# Mutations at the interface of an antibody Fv with holo-[acyl-carrier-protein] synthase

The target is holo-[acyl-carrier-protein] synthase from Alphaproteobacteria.

Target sequence: MCATVIGHGIDLVEIAELQRWVDDPRDPLIPRCFVQAELDEIGKGLDRIERLAGRFAAKEAVLKALGTGFGAGVAFTDVIIHRTHGAPPDVRLFGGAKKAAAERGIVGWKLSISHAGGMAMASALALGSDNQVGSSTT

Starting Fv, numbered sequentially along each chain: VH: EVQLVQSGAEVKKPGSSVKVSCKASGGSLFAYAISWVRQAPGQGLEWMGGIHPLRRAINYAQKFQGRVTITADESTSTAYMELSSLRSEDTAVYYCARDDPDTGHIDIWGQGTLVTVSS VL: NFMLTQPHSVSESPGKTVTISCTRSSGSIEAPYVYWYQQRPGSAPTTVIYRDDERPSGVPDRFSGSIDSSSNSASLTISGLKTEDEADYYCQSVSFSLNTAVFGGGTKLTVL

Predicted structure:
């Protein structure tokens, strides 16, 4: 049994650059990009900025895989990166992102997040069902 | 309290270009979707394109592809819209606007910039 | 790519109810959100409905939004009309495939 790949996105984030954005007093980036549940999972330890960067890269990778650039109707907070203990990161979609995924027939996701060399990277695969476009009965 | 302040009115000849600026006062444009919307005299609102500086994303309406360029300068909190090959039907008020990231609606609008294209 | 079609004008008496339609030409009206903006002469637009049916703070509850999937349309309903409601009203939605915003043609509301 084979899931159809509907889309793929990848993103790289320089951790030092994200730190500068987070520290900018002109714009509170954290609440713009993350919901409280995500912040609770990320925590307040010494690796907080690395975890933020990984989740930010994951959100961008998901948005790229949806085939939507940023624009009206899709927000960063519509993409929630969730970590099940001992499992790969998972994504839940809300609002405009959920509507976009539904329109494209996306039913699942595979995410991977990695850190090295002052960078965070994420890869996102959007997965559809086995039903193909050419077999639609409606 | 954020305000978007646009550059002043311009009178242009057909075939030329115009570049309208949009500066955030009391805030930032960096982490927001910024749209450019125009309104010809007596006509409706027309979305031209938008930019999200943080996401490095730029989208244009198909009607303006090839004629419009939208940029942003993060250090000055200023967005720009340049429209080339101007025609008389490009006479309009040009608005910049910043979204509300929680709701997705276009929330904060600039005062508008009148561009008149006449020979 | 799609269009949002609104009636050019509507009119109604104070205290009555008016409904302004917004019909999407292709793709689903239900899939993306619909937003509604009010514009008075000489002013920039302001939001009266976001996300199909939600009101920003300060917008009276006599403004309501709805979606009708069967007619592929959205509606703005204004009950208890007041003379201050006289304005142009625009619906707005998005194209997910083109990553663009689209406004409807606008409706002039006259309160007689």
């Amino acid at each position: 049994m084979c899931a159809t790949v509907i889309g793929h996105g990848i993103d790289l984030v320089e951790i030092a650059e994200l730190q500068r954005w987070v520290d900018d007093p002109r714009d509170p980036l954290i609440p713009r990009c993350f919901v409280q549940a995500e912040l609770d999972e990320i925590g307040k330890g010494l690796d907080r900025i690395e975890r933020l960067a990984g989740r930010f890269a994951a959100k961008e990778a998901v948005l790229k895989a949806l085939g939507t650039g940023f624009g009206a109707g899709v927000a960063f907070t519509d993409v929630i990166i969730h970590r099940t203990h001992g499992a790969p990161p998972d994504v839940r979609l809300f609002g405009g992102a959920k509507k976009a995924a539904a329109e494209r027939g996306i039913v699942g996701w595979k995410l991977s997040i990695s850190h090295a060399g002052g960078m965070a990277m994420a890869s996102a695969l959007a997965l559809g069902s086995d039903n193909q476009v050419g077999s639609s009965t409606t | 309290e954020v305000q978007l302040v646009q550059s002043g009115a311009e009178v242009k000849k057909p075939g030329s270009s115009v570049k309208v600026s949009c500066k955030a006062s009391g805030g930032s444009l960096f982490a927001y979707a910024i749209s450019w919307v125009r309104q010809a005299p007596g006509q409706g609102l027309e979305w031209m394109g938008g930019i999200h500086p943080l996401r490095r994303a730029i989208n244009y309406a198909q009607k303006f592809q090839g004629r419009v360029t939208i940029t942003a300068d993060e250090s000055t909190s200023t967005a720009y819209m340049e429209l080339s090959s101007l025609r008389s039907e490009d006479t309009a008020v040009y608005y910049c606007a910043r979204d509300d990231p929680d709701t997705g609606h276009i929330d904060i609008w600039g005062q508008g910039t009148l561009v008149t294209v006449s020979s | 790519n799609f269009m949002l079609t609104q009636p050019h004008s509507v009119s109604e008496s104070p205290g009555k109810t008016v409904t302004i339609s917004c019909t999407r030409s292709s793709g689903s009206i239900e899939a993306p959100y619909v937003y509604w903006y009010q514009q008075r002469p000489g002013s920039a637009p302001t939001t009266v409905i976001y996300r199909d049916d939600e009101r920003p703070s300060g917008v009276p509850d006599r403004f309501s939004g709805s979606i009708d999937s069967s007619s592929n349309s959205a509606s703005l309903t204004i009950s208890g009309l007041k003379t201050e409601d006289e304005a142009d009203y625009y619906c707005q939605s998005v194209s997910f495939s083109l990553n663009t915003a689209v406004f409807g043609g606008g409706t002039k509301l006259t309160v007689l």

All structures described here are computed models, and the binding outcomes are predictions drawn from them rather than measurements.

(1) VH Ile58Thr alters a CDR-H2 residue that has no stable contact with the target. With this mutation in place, predicted binding rises, and the mutant becomes the parent sequence. The threonine only grazes target Phe70, but VL Asn99 now packs against that residue and hydrogen-bonds to its backbone, while VH Ser77 gains a hydrogen bond to target Arg26. The benefit may therefore be indirect, with a smaller side chain letting the surrounding loops settle.

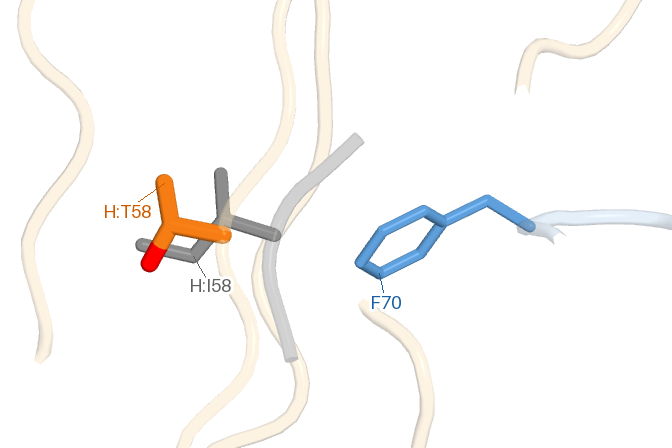
VH Ile58Thr beside target Phe70, with the old side chain in gray, the new one in orange and the target in blue. In every panel, a dashed line is a polar contact in that particular model; the description keeps to bonds found in a majority of the models.

(2) VL Pro32Ser replaces a CDR-L1 proline in marginal contact with target Lys99. In summary, the prediction is an improvement, and the serine joins VH Thr58 in the parent sequence. It touches target Lys99 just as lightly. Elsewhere, VH Ala57 comes to rest against target Phe70, while VL Asn99 loses its hydrogen bond there and VL Ala31 and Phe96 leave target Glu103. These exchanges do not clearly explain the gain.

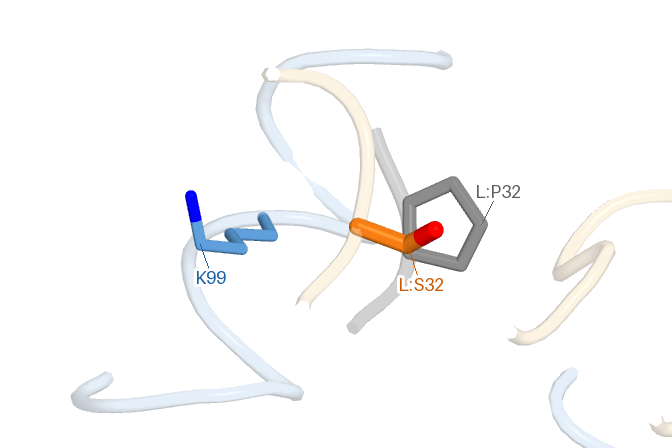
VL Pro32Ser beside target Lys99.

(3) VH Pro101Asp puts an acid in CDR-H3, where the proline lies against target Arg32. Following this mutation, the Fv is expected to bind far less tightly, and the parent sequence stands. The aspartate forms a salt bridge with target Arg32, but VH Tyr32 loses its hydrogen bond to target Asp27, and packing on target Phe70 and Lys99 thins. The charge pair probably cannot repay the loss of a ring that constrains the loop.

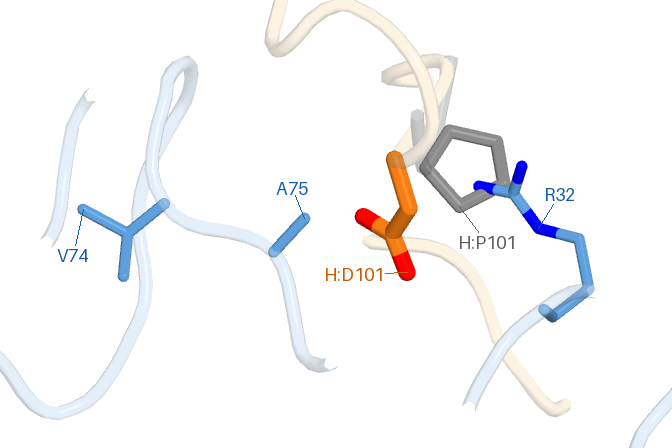
VH Pro101Asp with target Arg32, Val74 and Ala75.

(4) VL Phe96Ile changes a CDR-L3 residue whose ring contacts target Val74, Gly96, Lys99 and Ala100. The modelled interaction loses much of its strength against the parent sequence, so phenylalanine stays. Of those partners, isoleucine retains only Ala100. Hydrophobicity alone seems insufficient, since a shorter, branched side chain cannot span the surface that a flat ring covers.

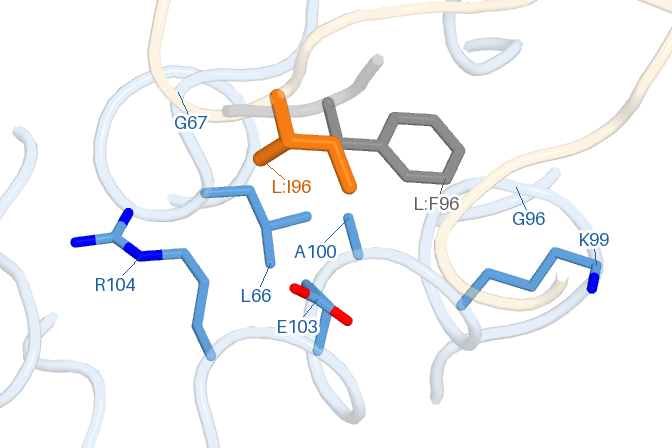
VL Phe96Ile among target residues including Gly96, Lys99, Ala100 and Glu103.

(5) VL Asn99Gly removes a CDR-L3 side chain that hydrogen-bonds to the backbone of target Thr68 and lies along target Thr68, Gly69 and Phe70. Were the binder to take on this mutation, predicted binding would be about the same, and it is not adopted. Glycine merely brushes target Thr68, Phe70 and Ala72, while VL Phe96 gains packing on target Thr68. The asparagine's contacts appear dispensable, perhaps because this new packing compensates.

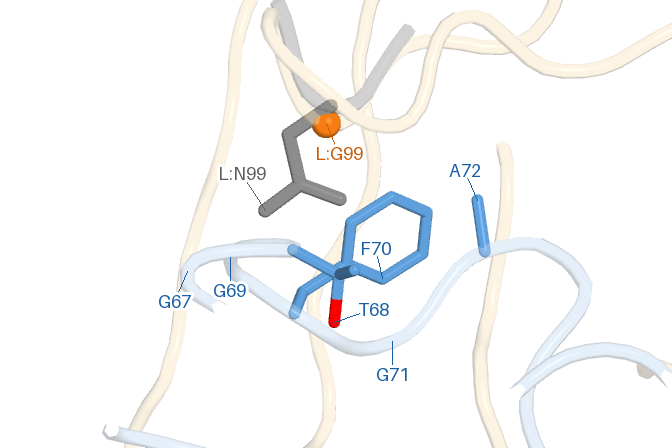
VL Asn99Gly beside the target segment from Gly67 to Ala72.

(6) VH Pro101Leu exchanges the proline that rests on target Arg32 for a larger hydrophobic residue. With leucine in place, computed binding falls, and proline is retained. The leucine contacts target Phe76 instead of Arg32, and VL Asn99 loses its packing on target Gly69. As both an acidic and a hydrophobic replacement fare worse despite making contacts of their own, proline's shape and backbone restraint are probably what matter.

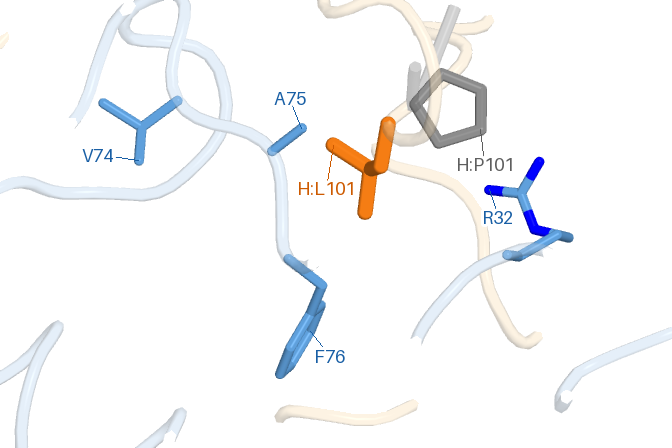
VH Pro101Leu with target Arg32, Val74, Ala75 and Phe76.

(7) VH Leu54Asn places an amide in CDR-H2, where leucine sits against target Trp21, Phe56 and Phe76. The predicted result is a large setback, and the mutant is set aside. The asparagine hydrogen-bonds to target Glu60 and the Fv shifts on the target, bringing VH Phe30 and Ala31 onto target Phe56 but parting VH Arg55 from target Gly69 and Phe76. A polar group of similar size is apparently a poor substitute for nonpolar packing among aromatic rings.

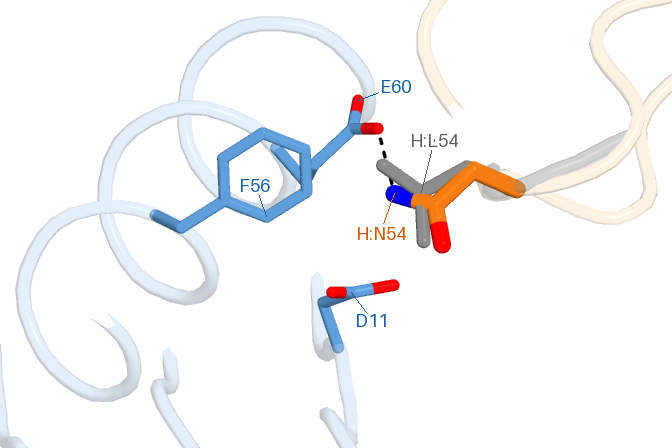
VH Leu54Asn with target Asp11, Phe56 and Glu60, the old binder superposed on the new pose.

(8) VH Arg55Gly removes a CDR-H2 side chain that forms a salt bridge with target Glu60, hydrogen-bonds to the backbone of target Gly69, and packs against target Glu60, Leu63 and Phe76. Following this mutation, the Fv is predicted to bind less tightly, so arginine remains. Glycine makes no lasting contact, and the binder repositions, with VH His52, Asp99 and Pro101 forming hydrogen bonds to target Glu60, Gly71 and Phe76, respectively. These may partly offset the loss of arginine's charge and reach.

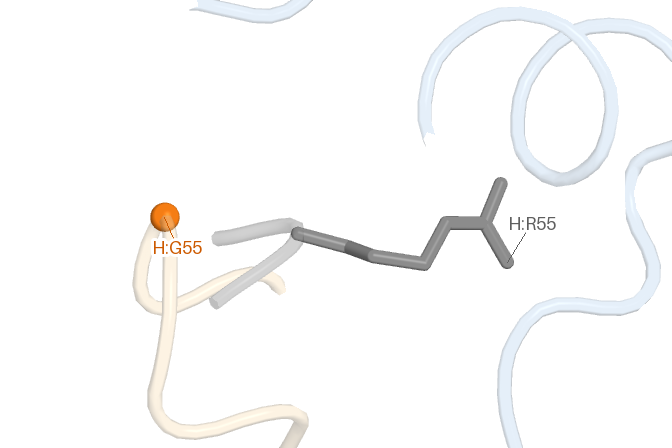
VH Arg55Gly, with the old binder superposed on the new pose and no target residue near enough to be drawn.

(9) VH Phe30Gly strips CDR-H1 of a ring that packs against target Trp21. The mutant's modelled interaction is far weaker than that of the parent sequence, which is kept. Glycine has no steady partner, VH Ser28 leaves target Asp27, and VH Arg55 loses its hydrogen bond to target Gly69. Although VL Tyr35 gains packing on target Ala72, this seems little compensation for losing the aromatic pairing.

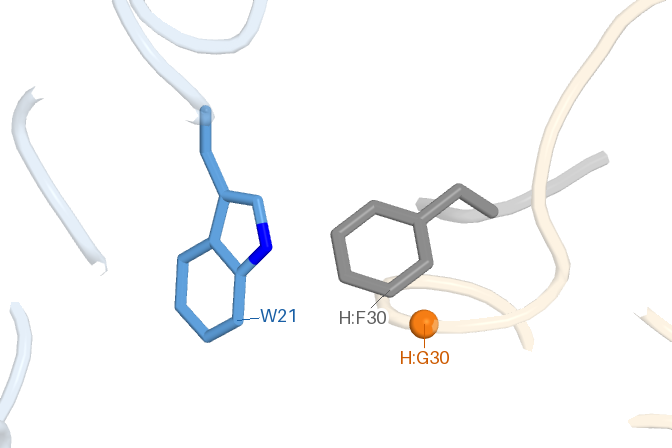
VH Phe30Gly beside target Trp21.

(10) VH Asp102Asn neutralizes a CDR-H3 residue that only skims target Ala75 and Thr77. Were the binder to carry it, essentially no change in binding would be expected, and the parent sequence keeps aspartate. The asparagine gains a hydrogen bond to target Thr77. Such a bond may do little more than replace one to water, and the negative charge appears unimportant here.

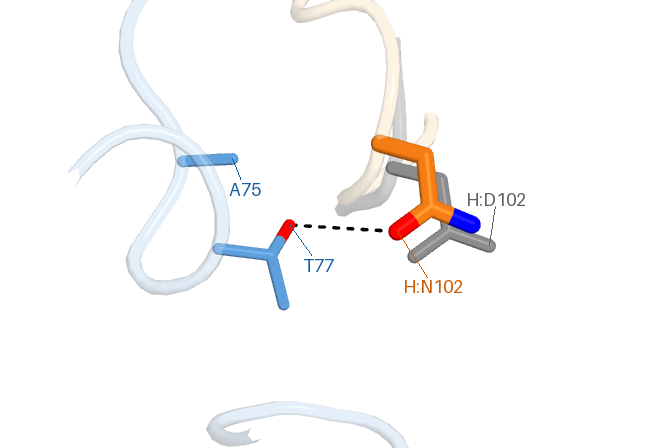
VH Asp102Asn with target Ala75 and Thr77.

(11) VL Asn99Thr replaces the asparagine that lies along target Thr68 to Phe70 and bonds to the Thr68 backbone. With threonine in place, predicted binding falls sharply, and the mutation is dropped. Packing on target Thr68 and Gly69 survives, but the hydrogen bond and the Phe70 contact do not. Because glycine also gives up that bond without penalty, the likelier cause is that threonine's β-branch suits neither the available space nor the loop's conformation.

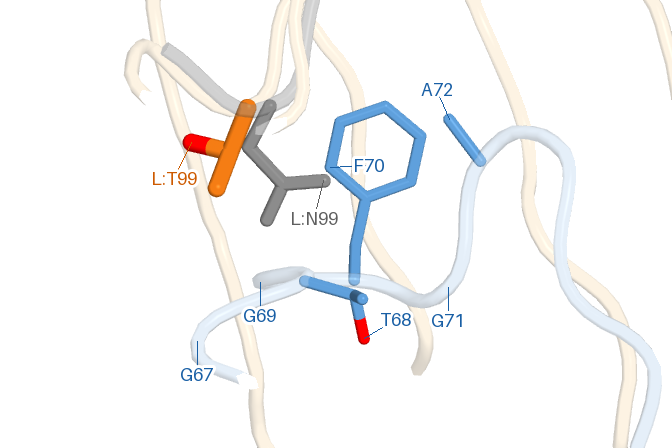
VL Asn99Thr beside the target segment from Gly67 to Ala72.

(12) VH His52Ile substitutes an aliphatic side chain for a CDR-H2 imidazole that contacts target Phe70. The computed outcome amounts to a major setback, so histidine is kept. Isoleucine still packs against target Phe70, and the only contact lost is the hydrogen bond from VH Tyr32 to target Asp27. The contacts do not explain so large an effect, though a planar ring may fit better here.

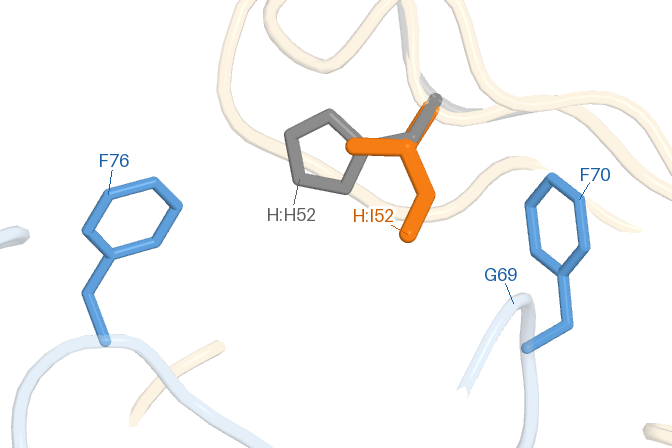
VH His52Ile with target Gly69, Phe70 and Phe76.

(13) VL Tyr33Asn shortens a CDR-L1 residue that covers target Gly95, Gly96 and Lys99. Following this mutation, the Fv is expected to bind less tightly, and tyrosine stays. The asparagine packs against target Lys99 and hydrogen-bonds to it, and VL Asp52 gains a salt bridge to the same lysine, while VL Glu30 loses its backbone bond to it. The new polar contacts seem worth less than a broad ring lying over the target's glycines.

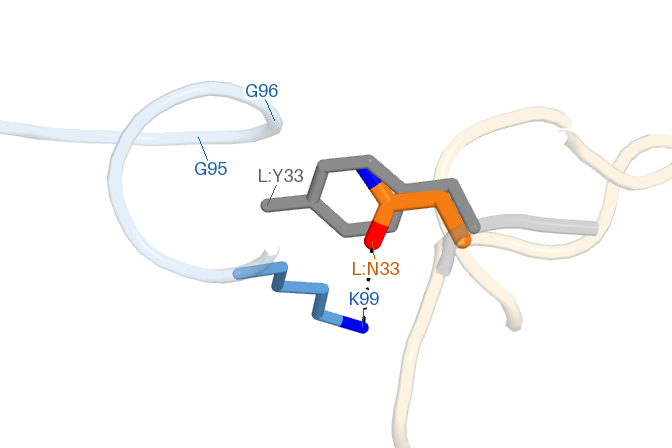
VL Tyr33Asn with target Gly95, Gly96 and Lys99.

(14) VH Phe30Asn sets a small polar side chain in place of the ring on target Trp21. The predicted interaction loses considerable strength against the parent sequence, and the mutant is discarded. Asparagine makes only glancing contact with target Trp21 and Asp24, and VH Arg55 disengages from target Gly69 and Phe76. Together with the glycine mutant, this suggests that the ring both covers the tryptophan and helps hold CDR-H2 in position.

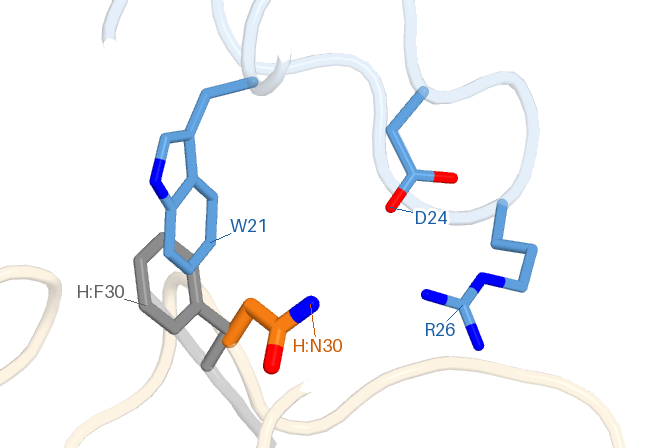
VH Phe30Asn with target Trp21, Asp24 and Arg26.

(15) VH Ala31Asp adds a charge to CDR-H1, where alanine lightly touches target Leu29 and Arg32. Were the binder to take it on, the predicted result would be a large loss of binding, so alanine remains. The aspartate packs against both residues and forms a salt bridge with target Arg32, but also sits close to target Asp27. VH Tyr32 loses its hydrogen bond to that acid, and VH Trp47 leaves target Phe70. Repulsion between the carboxylates plausibly outweighs the salt bridge.

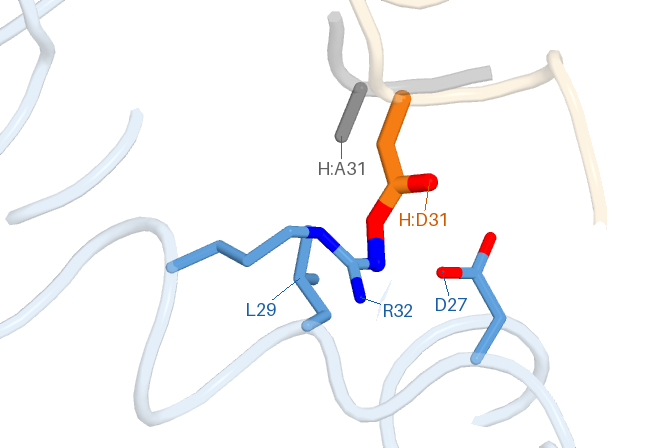
VH Ala31Asp with target Asp27, Leu29 and Arg32.

The best design carries VH Ile58Thr and VL Pro32Ser. It is predicted to bind far better than the starting Fv, and its interface is modelled with moderate confidence.

Final sequence: VH: EVQLVQSGAEVKKPGSSVKVSCKASGGSLFAYAISWVRQAPGQGLEWMGGIHPLRRATNYAQKFQGRVTITADESTSTAYMELSSLRSEDTAVYYCARDDPDTGHIDIWGQGTLVTVSS VL: NFMLTQPHSVSESPGKTVTISCTRSSGSIEASYVYWYQQRPGSAPTTVIYRDDERPSGVPDRFSGSIDSSSNSASLTISGLKTEDEADYYCQSVSFSLNTAVFGGGTKLTVL

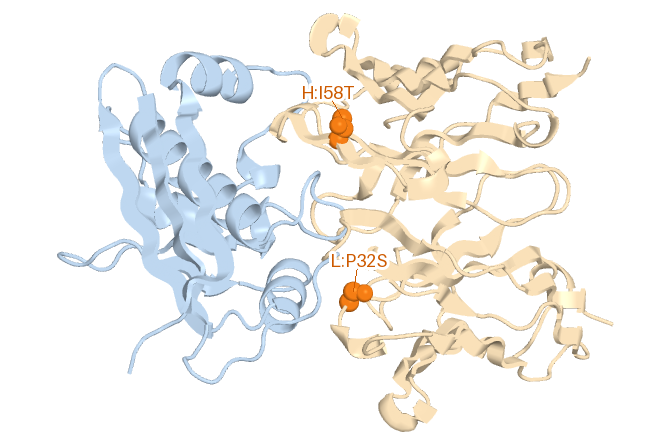
The final complex, with the target in pale blue, the binder in pale orange, and the side chains of VH Thr58 and VL Ser32 as orange spheres.

Against this target, the predictions favor aromatic and nonpolar packing: VH Phe30 on target Trp21, VH Leu54 among target Trp21, Phe56 and Phe76, and the rings of VL Tyr33 and Phe96 around target Gly96 and Lys99. They also favor histidine at VH 52 beside target Phe70, a long, positive side chain at VH 55 reaching target Glu60, and proline at VH 101 against target Arg32. Small polar residues suit the lightly engaged VH 58 and VL 32, while VH 102 accepts aspartate or asparagine and VL 99 accepts asparagine or glycine.

The models disfavor β-branched replacements at VH 52, VL 96 and VL 99, and aspartate at VH 31 or 101, even though it pairs with target Arg32. They likewise argue against trading a well-seated ring or leucine for a new hydrogen bond.